A helical minibinder against a bacterial monooxygenase

An arginine stands at the center of this site on a bacterial monooxygenase, just where a helix gives way to a loop. More arginines and several prolines lie around it, with aspartates toward one end of the site and a leucine-bearing loop toward the other. An 80-residue minibinder covers this surface with its second and third helices. The structures described here are computed, and every effect on binding comes from a model's assessment of the interface, not from measurement.

Target sequence: MTRRVRVLVWHADLGAPEELLETYHQVSRKMAGTAGLLGNELLRSTTEPGTYVLISEWESLAAFRAWDVSDGHLVTVPLRRFRDPRRPGRPFDICEVDAAY

Starting binder: SAEERIMAAVAARYEAEKGKRPEDEEARKQFLHDLEHELEYIFWTQLYAAIKELGLSGKEVRDIAASFETFILDMYEELR

A model of the two together, with the target as the first chain:
């Protein structure tokens, strides 16, 4: 059974919200057409000012993993300066869609 | 500086591990992926500690992370 995957990555604008948004657009345009990528969204937290979640959706875990080990994943490097520094270690989660309505 | 300390720790781990690069193309992709994640763990852990210790500004954090971005791109250019 192949399940869609949602990858969540926590970000912070670090005092530069317009730069974060511009960088997100530039990266997302380069990501267009990536095999297995269904789309992505940048979510701004309404309860924790300055905090954002970038959510991407993939056809399968295998599709995400193939991209993640490919050179193509490097197009996302400019967003790393906006990774949330309050979450050391791994500020992301890789989730299968276990149920949906 | 905090940047110099952090990037020295990243570079030390990189130098210690880069010689383990396998010749096989698929094994090499996995090796680079794993090394990148190990370096990220070191970087973000040390940056978090520096923020707590020194009270770095958002701009200082972004500038240090940009140095790490350059390091990662250079690593791929050298080893892939």
């Amino acid at each position: 059974m192949t399940r869609r995957v949602r990858v969540l990555v926590w970000h912070a604008d670090l005092g530069a919200p317009e730069e974060l948004l511009e960088t997100y657009h530039q990266v997302s345009r380069k990501m267009a057409g990536t095999a297995g990528l269904l789309g992505n969204e940048l979510l701004r937290s309404t309860t924790e000012p300055g905090t954002y979640v970038l959510i991407s959706e993939w056809e399968s875990l295998a599709a995400f993993r193939a991209w993640d080990v490919s050179d193509g994943h490097l197009v996302t490097v400019p967003l790393r300066r906006f990774r949330d520094p309050r979450r050391p270690g791994r500020p992301f989660d890789i989730c299968e869609v276990d149920a949906a309505y | 500086s905090a940047e110099e300390r952090i990037m020295a720790a990243v570079a030390a781990r990189y130098e210690a591990e880069k010689g383990k690069r396998p010749e096989d193309e698929e094994a090499r992709k996995q090796f680079l992926h794993d090394l990148e994640h190990e370096l990220e763990y070191i970087f973000w852990t040390q940056l978090y500690a520096a923020i707590k210790e020194l009270g770095l500004s958002g701009k200082e954090v972004r500038d240090i992370a940009a140095s790490f971005e350059t390091f990662i791109l250079d690593m791929y250019e050298e080893l892939r």

Each step makes one mutation in the parent, the best design up to that point, and is compared with it.

The first step is His33Asn, in the binder's second helix, where the histidine hydrogen-bonds to the target's Asp68 and lies against both Asp68 and Val69. Predicted affinity increases, and the mutant becomes the parent. Asn33 keeps the hydrogen bond and the Val69 contact, and adds a hydrogen bond to the backbone of Asp68. The compact, neutral amide probably suits this spot because it can reach side chain and backbone together.

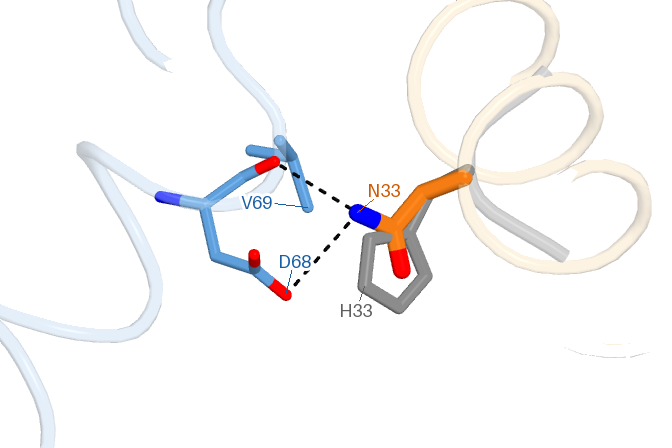
His33Asn beside the target's Asp68 and Val69, with the old side chain in gray, the new one in orange and target residues in blue. Each close-up shows one of several predicted models, with close polar atoms joined by dashes; a bond that most other predictions lack is treated as absent in the text.

Tyr76Phe removes the hydroxyl from a third-helix residue that rests on the target's His73 and Leu74. Predicted binding is reduced, and the tyrosine stays. Phenylalanine touches the same residues, so the contacts do not explain the difference, though the hydroxyl may suit the polar surroundings at this end of the site.

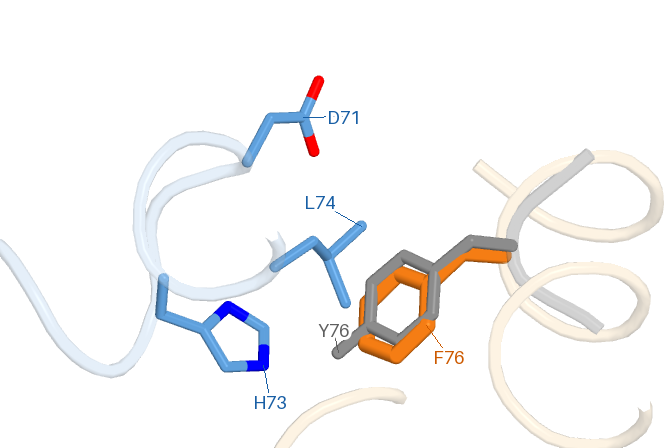
Tyr76Phe with the target's Asp71, His73 and Leu74.

Asn33Asp puts a carboxylate in place of the amide that hydrogen-bonds to the target's Asp68 and touches Val69. Predicted affinity is much lower, so Asn33 is kept. The aspartate still meets Val69, but the hydrogen bonds are gone and its negative charge sits close to that of Asp68. Since the shape hardly changes, the likely cause is the exchange of a hydrogen-bond donor, which both histidine and asparagine supply, for a repelling charge.

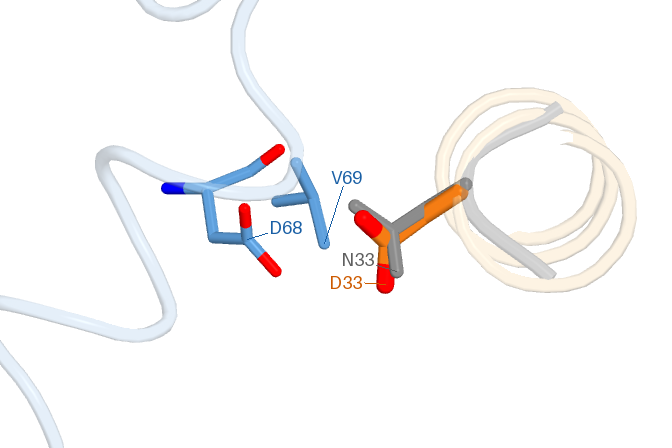
Asn33Asp with the target's Asp68 and Val69.

Lys59Leu alters a third-helix residue that only grazes the target's Leu14. The mutation is expected to reduce affinity and is dropped. Leu59 makes no lasting contact with the target, while the binder's nearby Arg62 loses its hydrogen bond to the Leu14 backbone and its contact with Ala16. The cost may therefore be indirect, arising from the disturbance of a better-connected neighbor.

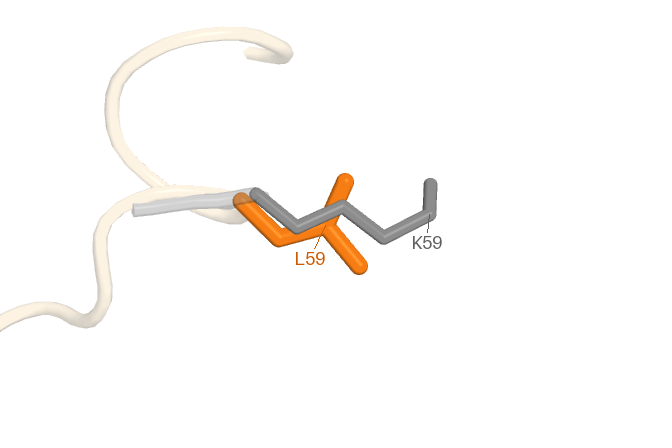
Lys59Leu, with no target residue near enough to be drawn.

In the second helix, Tyr41Arg replaces a ring that leans on Gly89 in a target loop. Predicted binding is essentially unchanged, and the parent stands. The arginine finds no stable partner on the target, which suggests that the glycine contact it gives up is worth little.

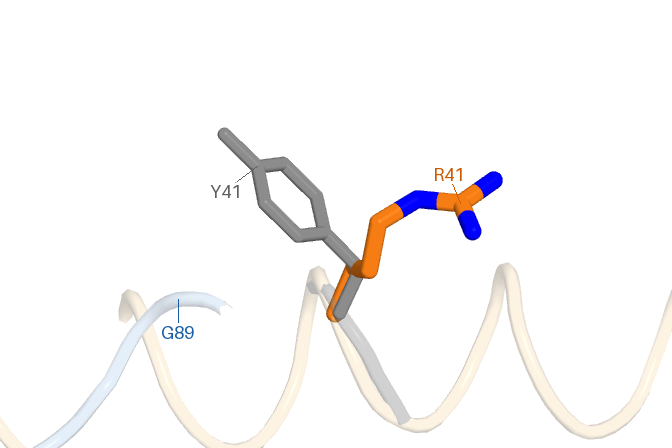
Tyr41Arg with the target's Gly89.

The next step is Arg62Tyr. From the third helix, the arginine hydrogen-bonds to the backbone of the target's Leu14 and lies along Leu14, Ala16 and Phe82. Predicted affinity decreases, and Arg62 remains. The tyrosine is well connected, touching Leu14, Glu19, Arg81 and Phe82 and hydrogen-bonding to Glu19 and Arg81. However, the Leu14 backbone bond and the Ala16 contact disappear, and the binder's Glu69 loses touch with the target's Pro78. The new interactions apparently do not make up for the arginine's hold on the loop.

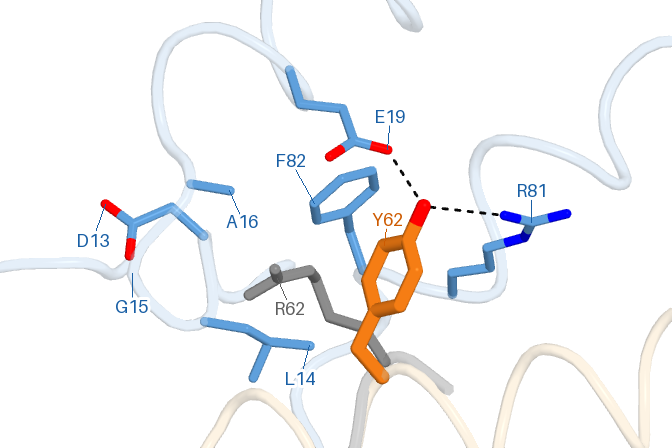
Arg62Tyr with the target's Asp13, Leu14, Gly15, Ala16, Glu19, Arg81 and Phe82.

Gly58Ala adds a methyl group one turn earlier in the same helix, where the glycine just brushes the target's Leu14. Predicted affinity is lower, and the glycine is retained. Ala58 does make fuller contact with Leu14, so the loss has no obvious source in the contacts. Perhaps the helix approaches the loop so closely here that even a methyl group interferes with the fit.

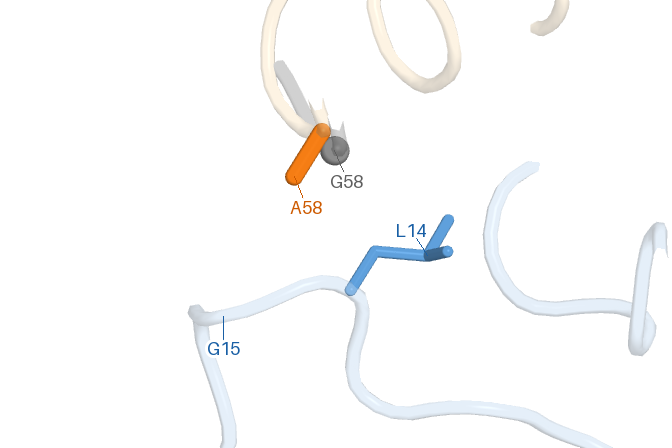
Gly58Ala with the target's Leu14 and Gly15.

Tyr41Lys returns to the tyrosine that lies against the target's Gly89. Predicted affinity stays about the same, and the mutation is not adopted. Like arginine, lysine forms no persistent contact from this position. That both are tolerated implies that the ring is dispensable and that a positive charge here gains nothing.

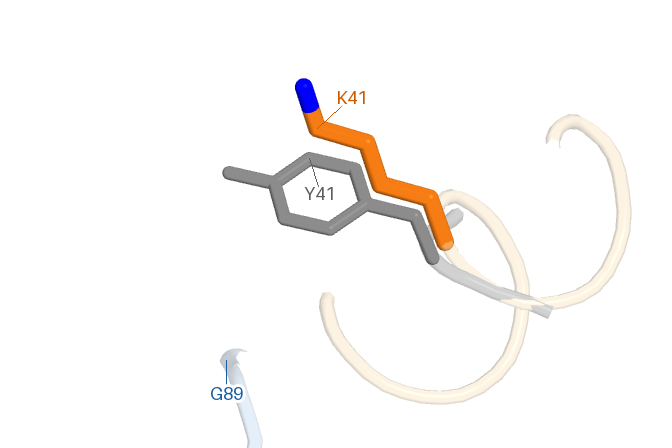
Tyr41Lys with the target's Gly89.

Ala66Trp places a large aromatic group in the third helix, where the alanine makes only glancing contact with the target's central arginine, Arg81. Predicted binding is reduced, and the parent is kept. The tryptophan does lie against Arg81, a pairing that is often favorable in proteins. Its bulk may be hard to accommodate here, although no lost contact confirms this.

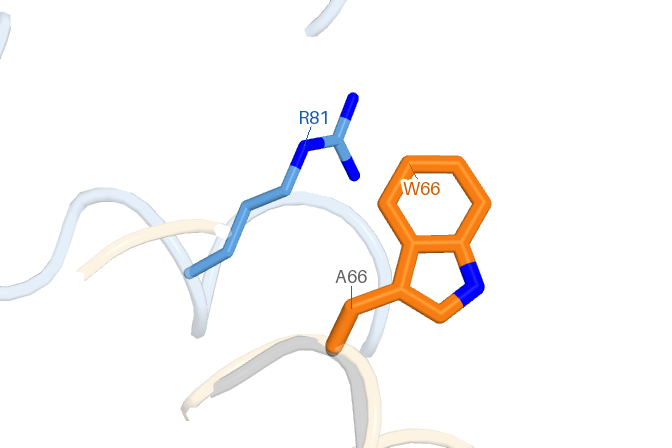
Ala66Trp with the target's Arg81.

Ala66Val gives the same alanine, at the fringe of the target's Arg81, a short branched side chain. Predicted affinity is much higher, and this design, carrying Asn33 and Val66, becomes the parent. The valine settles against Arg81, whose side chain offers a nonpolar stem as well as a charged tip. Tryptophan also reaches this residue, so contact alone cannot account for the gain. The likelier explanation is size, with valine filling a small space that alanine leaves open and tryptophan overfills.

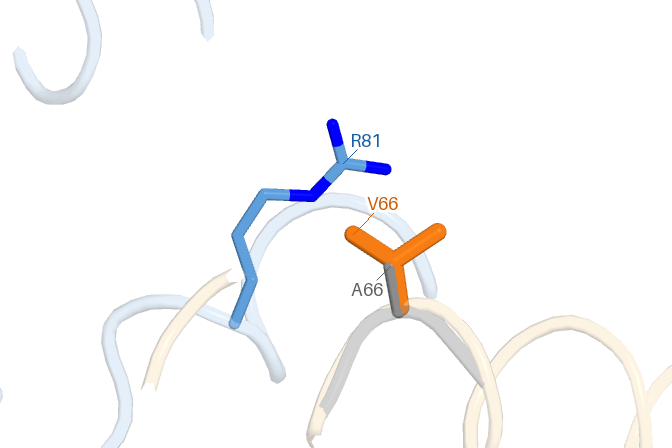
Ala66Val with the target's Arg81.

Glu69Asp shortens a third-helix side chain by one methylene. The glutamate runs along the target's Val77, Pro78, Arg80 and Arg81, forming a salt bridge with Arg81 and a hydrogen bond to its backbone. Predicted affinity decreases sharply, and Glu69 stays. Of those interactions the aspartate keeps only the Val77 contact, and a new hydrogen bond from the binder's His37 to the target's Asp68 does not compensate. The charge is the same, so the position appears to depend on reach: only the longer side chain brings its carboxylate to Arg81.

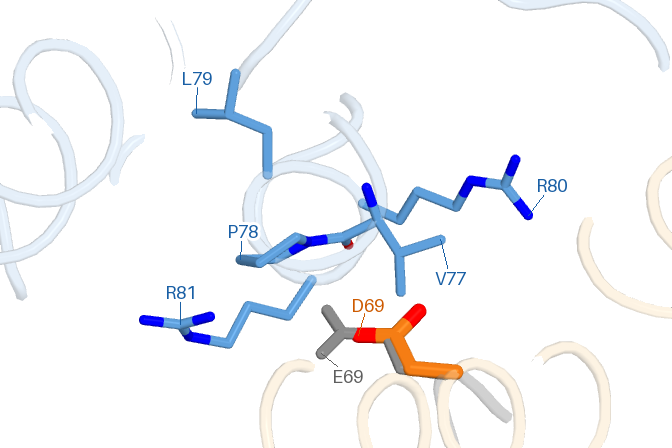
Glu69Asp with the target's Val77, Pro78, Leu79, Arg80 and Arg81.

Glu40Asp makes the same shortening in the second helix, where the glutamate forms salt bridges with the target's Arg80 and Arg83. Predicted binding is effectively unchanged, and the parent stands. The aspartate preserves both bridges, plausibly because the flexible arginines can adjust to meet it.

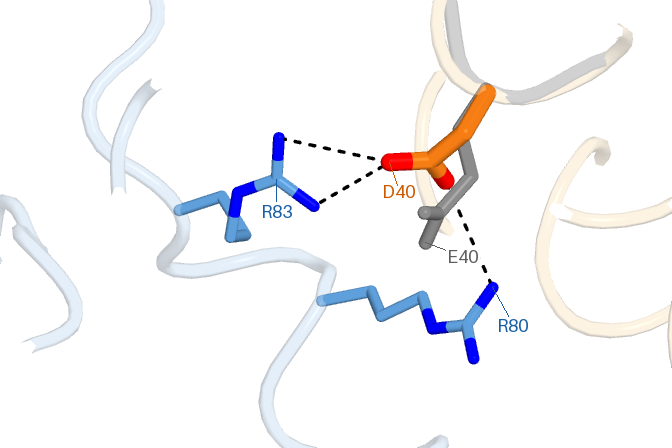
Glu40Asp with the target's Arg80 and Arg83.

One turn along, Trp44Leu replaces an indole that lies against those same target arginines, Arg80 and Arg83. This mutation is expected to reduce affinity, and the tryptophan is retained. The leucine leaves both arginines and touches the target's Pro91 instead, while the binder's Leu47 picks up a contact with Pro85. A broad aromatic face can cover arginine side chains and interact favorably with their positive charge, and the proline contacts seem a poor substitute.

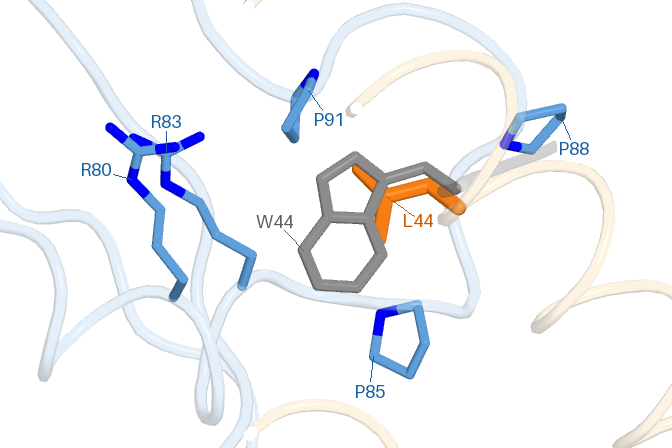
Trp44Leu with the target's Arg80, Arg83, Pro85, Pro88 and Pro91.

Glu40Ala removes the carboxylate that bridges to the target's Arg80 and Arg83. Predicted affinity is about the same, and Glu40 is carried on. The alanine has no sustained contact with the target, so the salt bridges evidently add little in the model. Charge pairs near solvent often gain barely more than they pay in lost hydration, and the binder's Glu36 offers the target's Arg80 another partner.

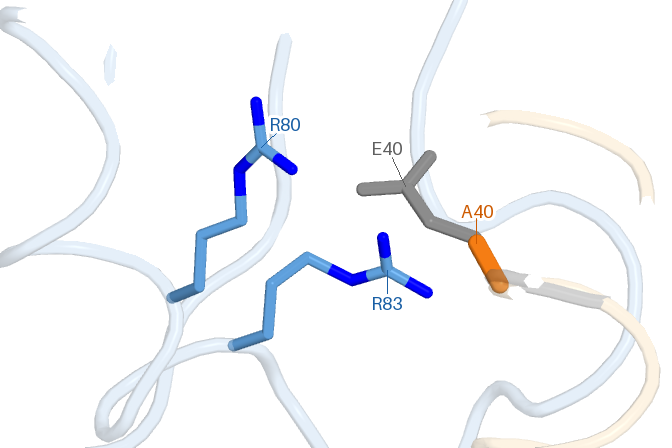
Glu40Ala with the target's Arg80 and Arg83.

Arg62Met substitutes a long, uncharged side chain. In the present parent the arginine forms a salt bridge with the target's Glu19, besides hydrogen-bonding to the Leu14 backbone and touching Leu14, Ala16 and Phe82. Predicted affinity is lower, so the arginine stays. Methionine lies against Leu14, Arg81 and Phe82 but makes neither polar interaction. Tyrosine and methionine both give up the positive charge, the backbone bond and the Ala16 contact, which suggests that the guanidinium group matters and that nonpolar contact cannot replace it.

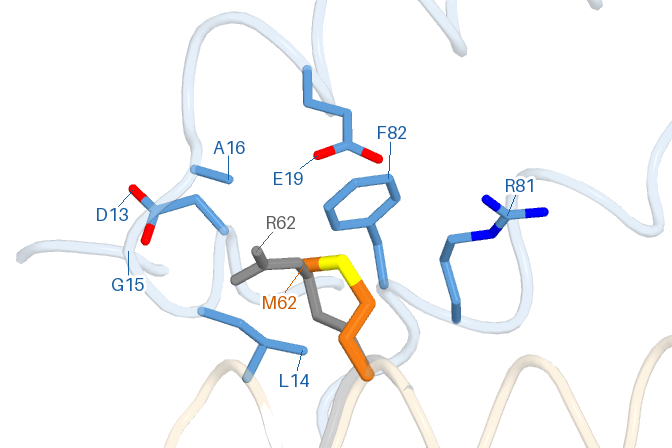
Arg62Met with the target's Asp13, Leu14, Gly15, Ala16, Glu19, Arg81 and Phe82.

Tyr48Phe takes the hydroxyl from a second-helix ring that rests on the target's Arg86 and Pro88. Predicted binding is nearly unchanged, and the parent is kept. Phenylalanine holds both contacts, so the ring seems sufficient. The binder's Glu40 loses its salt bridge to the target's Arg83, in keeping with the earlier sign that this bridge is expendable.

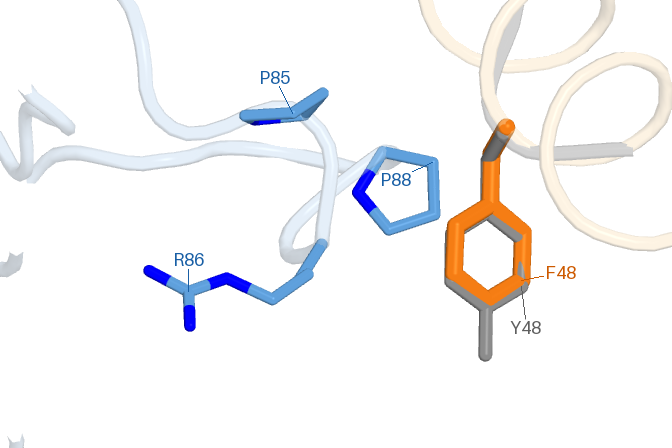
Tyr48Phe with the target's Pro85, Arg86 and Pro88.

The best design overall is His33Asn + Ala66Val. Its predicted affinity is much higher than that of the starting binder, and its interface is modelled with confidence.

Final binder: SAEERIMAAVAARYEAEKGKRPEDEEARKQFLNDLEHELEYIFWTQLYAAIKELGLSGKEVRDIAVSFETFILDMYEELR

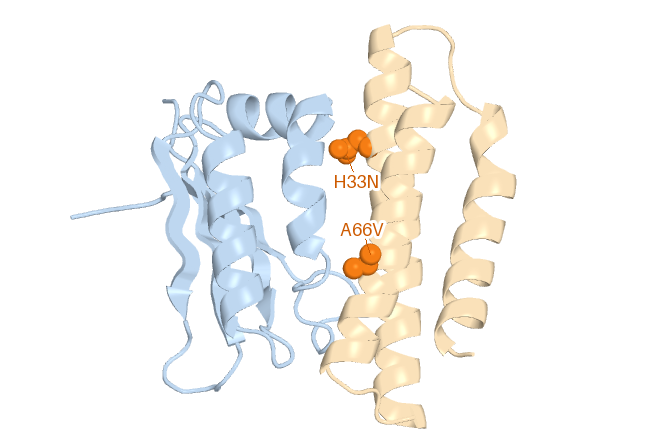
The whole final complex, with the target in pale blue, the binder in pale orange and the side chains that differ from the start as orange spheres.

The predictions favor a binder that fits closely around the target's Arg81, with a compact nonpolar side chain, valine, at binder position 66 and a full-length glutamate at 69. On one flank they favor a neutral hydrogen-bond donor, asparagine, at position 33 for the target's Asp68. On the other they favor arginine at 62 for the Leu14 loop and Glu19. Tryptophan at 44 is preferred over the target's Arg80 and Arg83, and the binder's Gly58, Lys59 and Tyr76 each do better than the one alternative tried. Positions 40 and 41 tolerate the substitutions tested, and either tyrosine or phenylalanine serves at 48.

The changes most strongly disfavored by the model are a negative charge at position 33 and a shortened acid at 69. It also disfavors a bulky ring at 66, added volume at 58, leucine at 44 or 59, and uncharged replacements at 62. On this surface, predicted affinity follows the size, reach and charge of a few well-placed side chains more closely than the sheer amount of contact.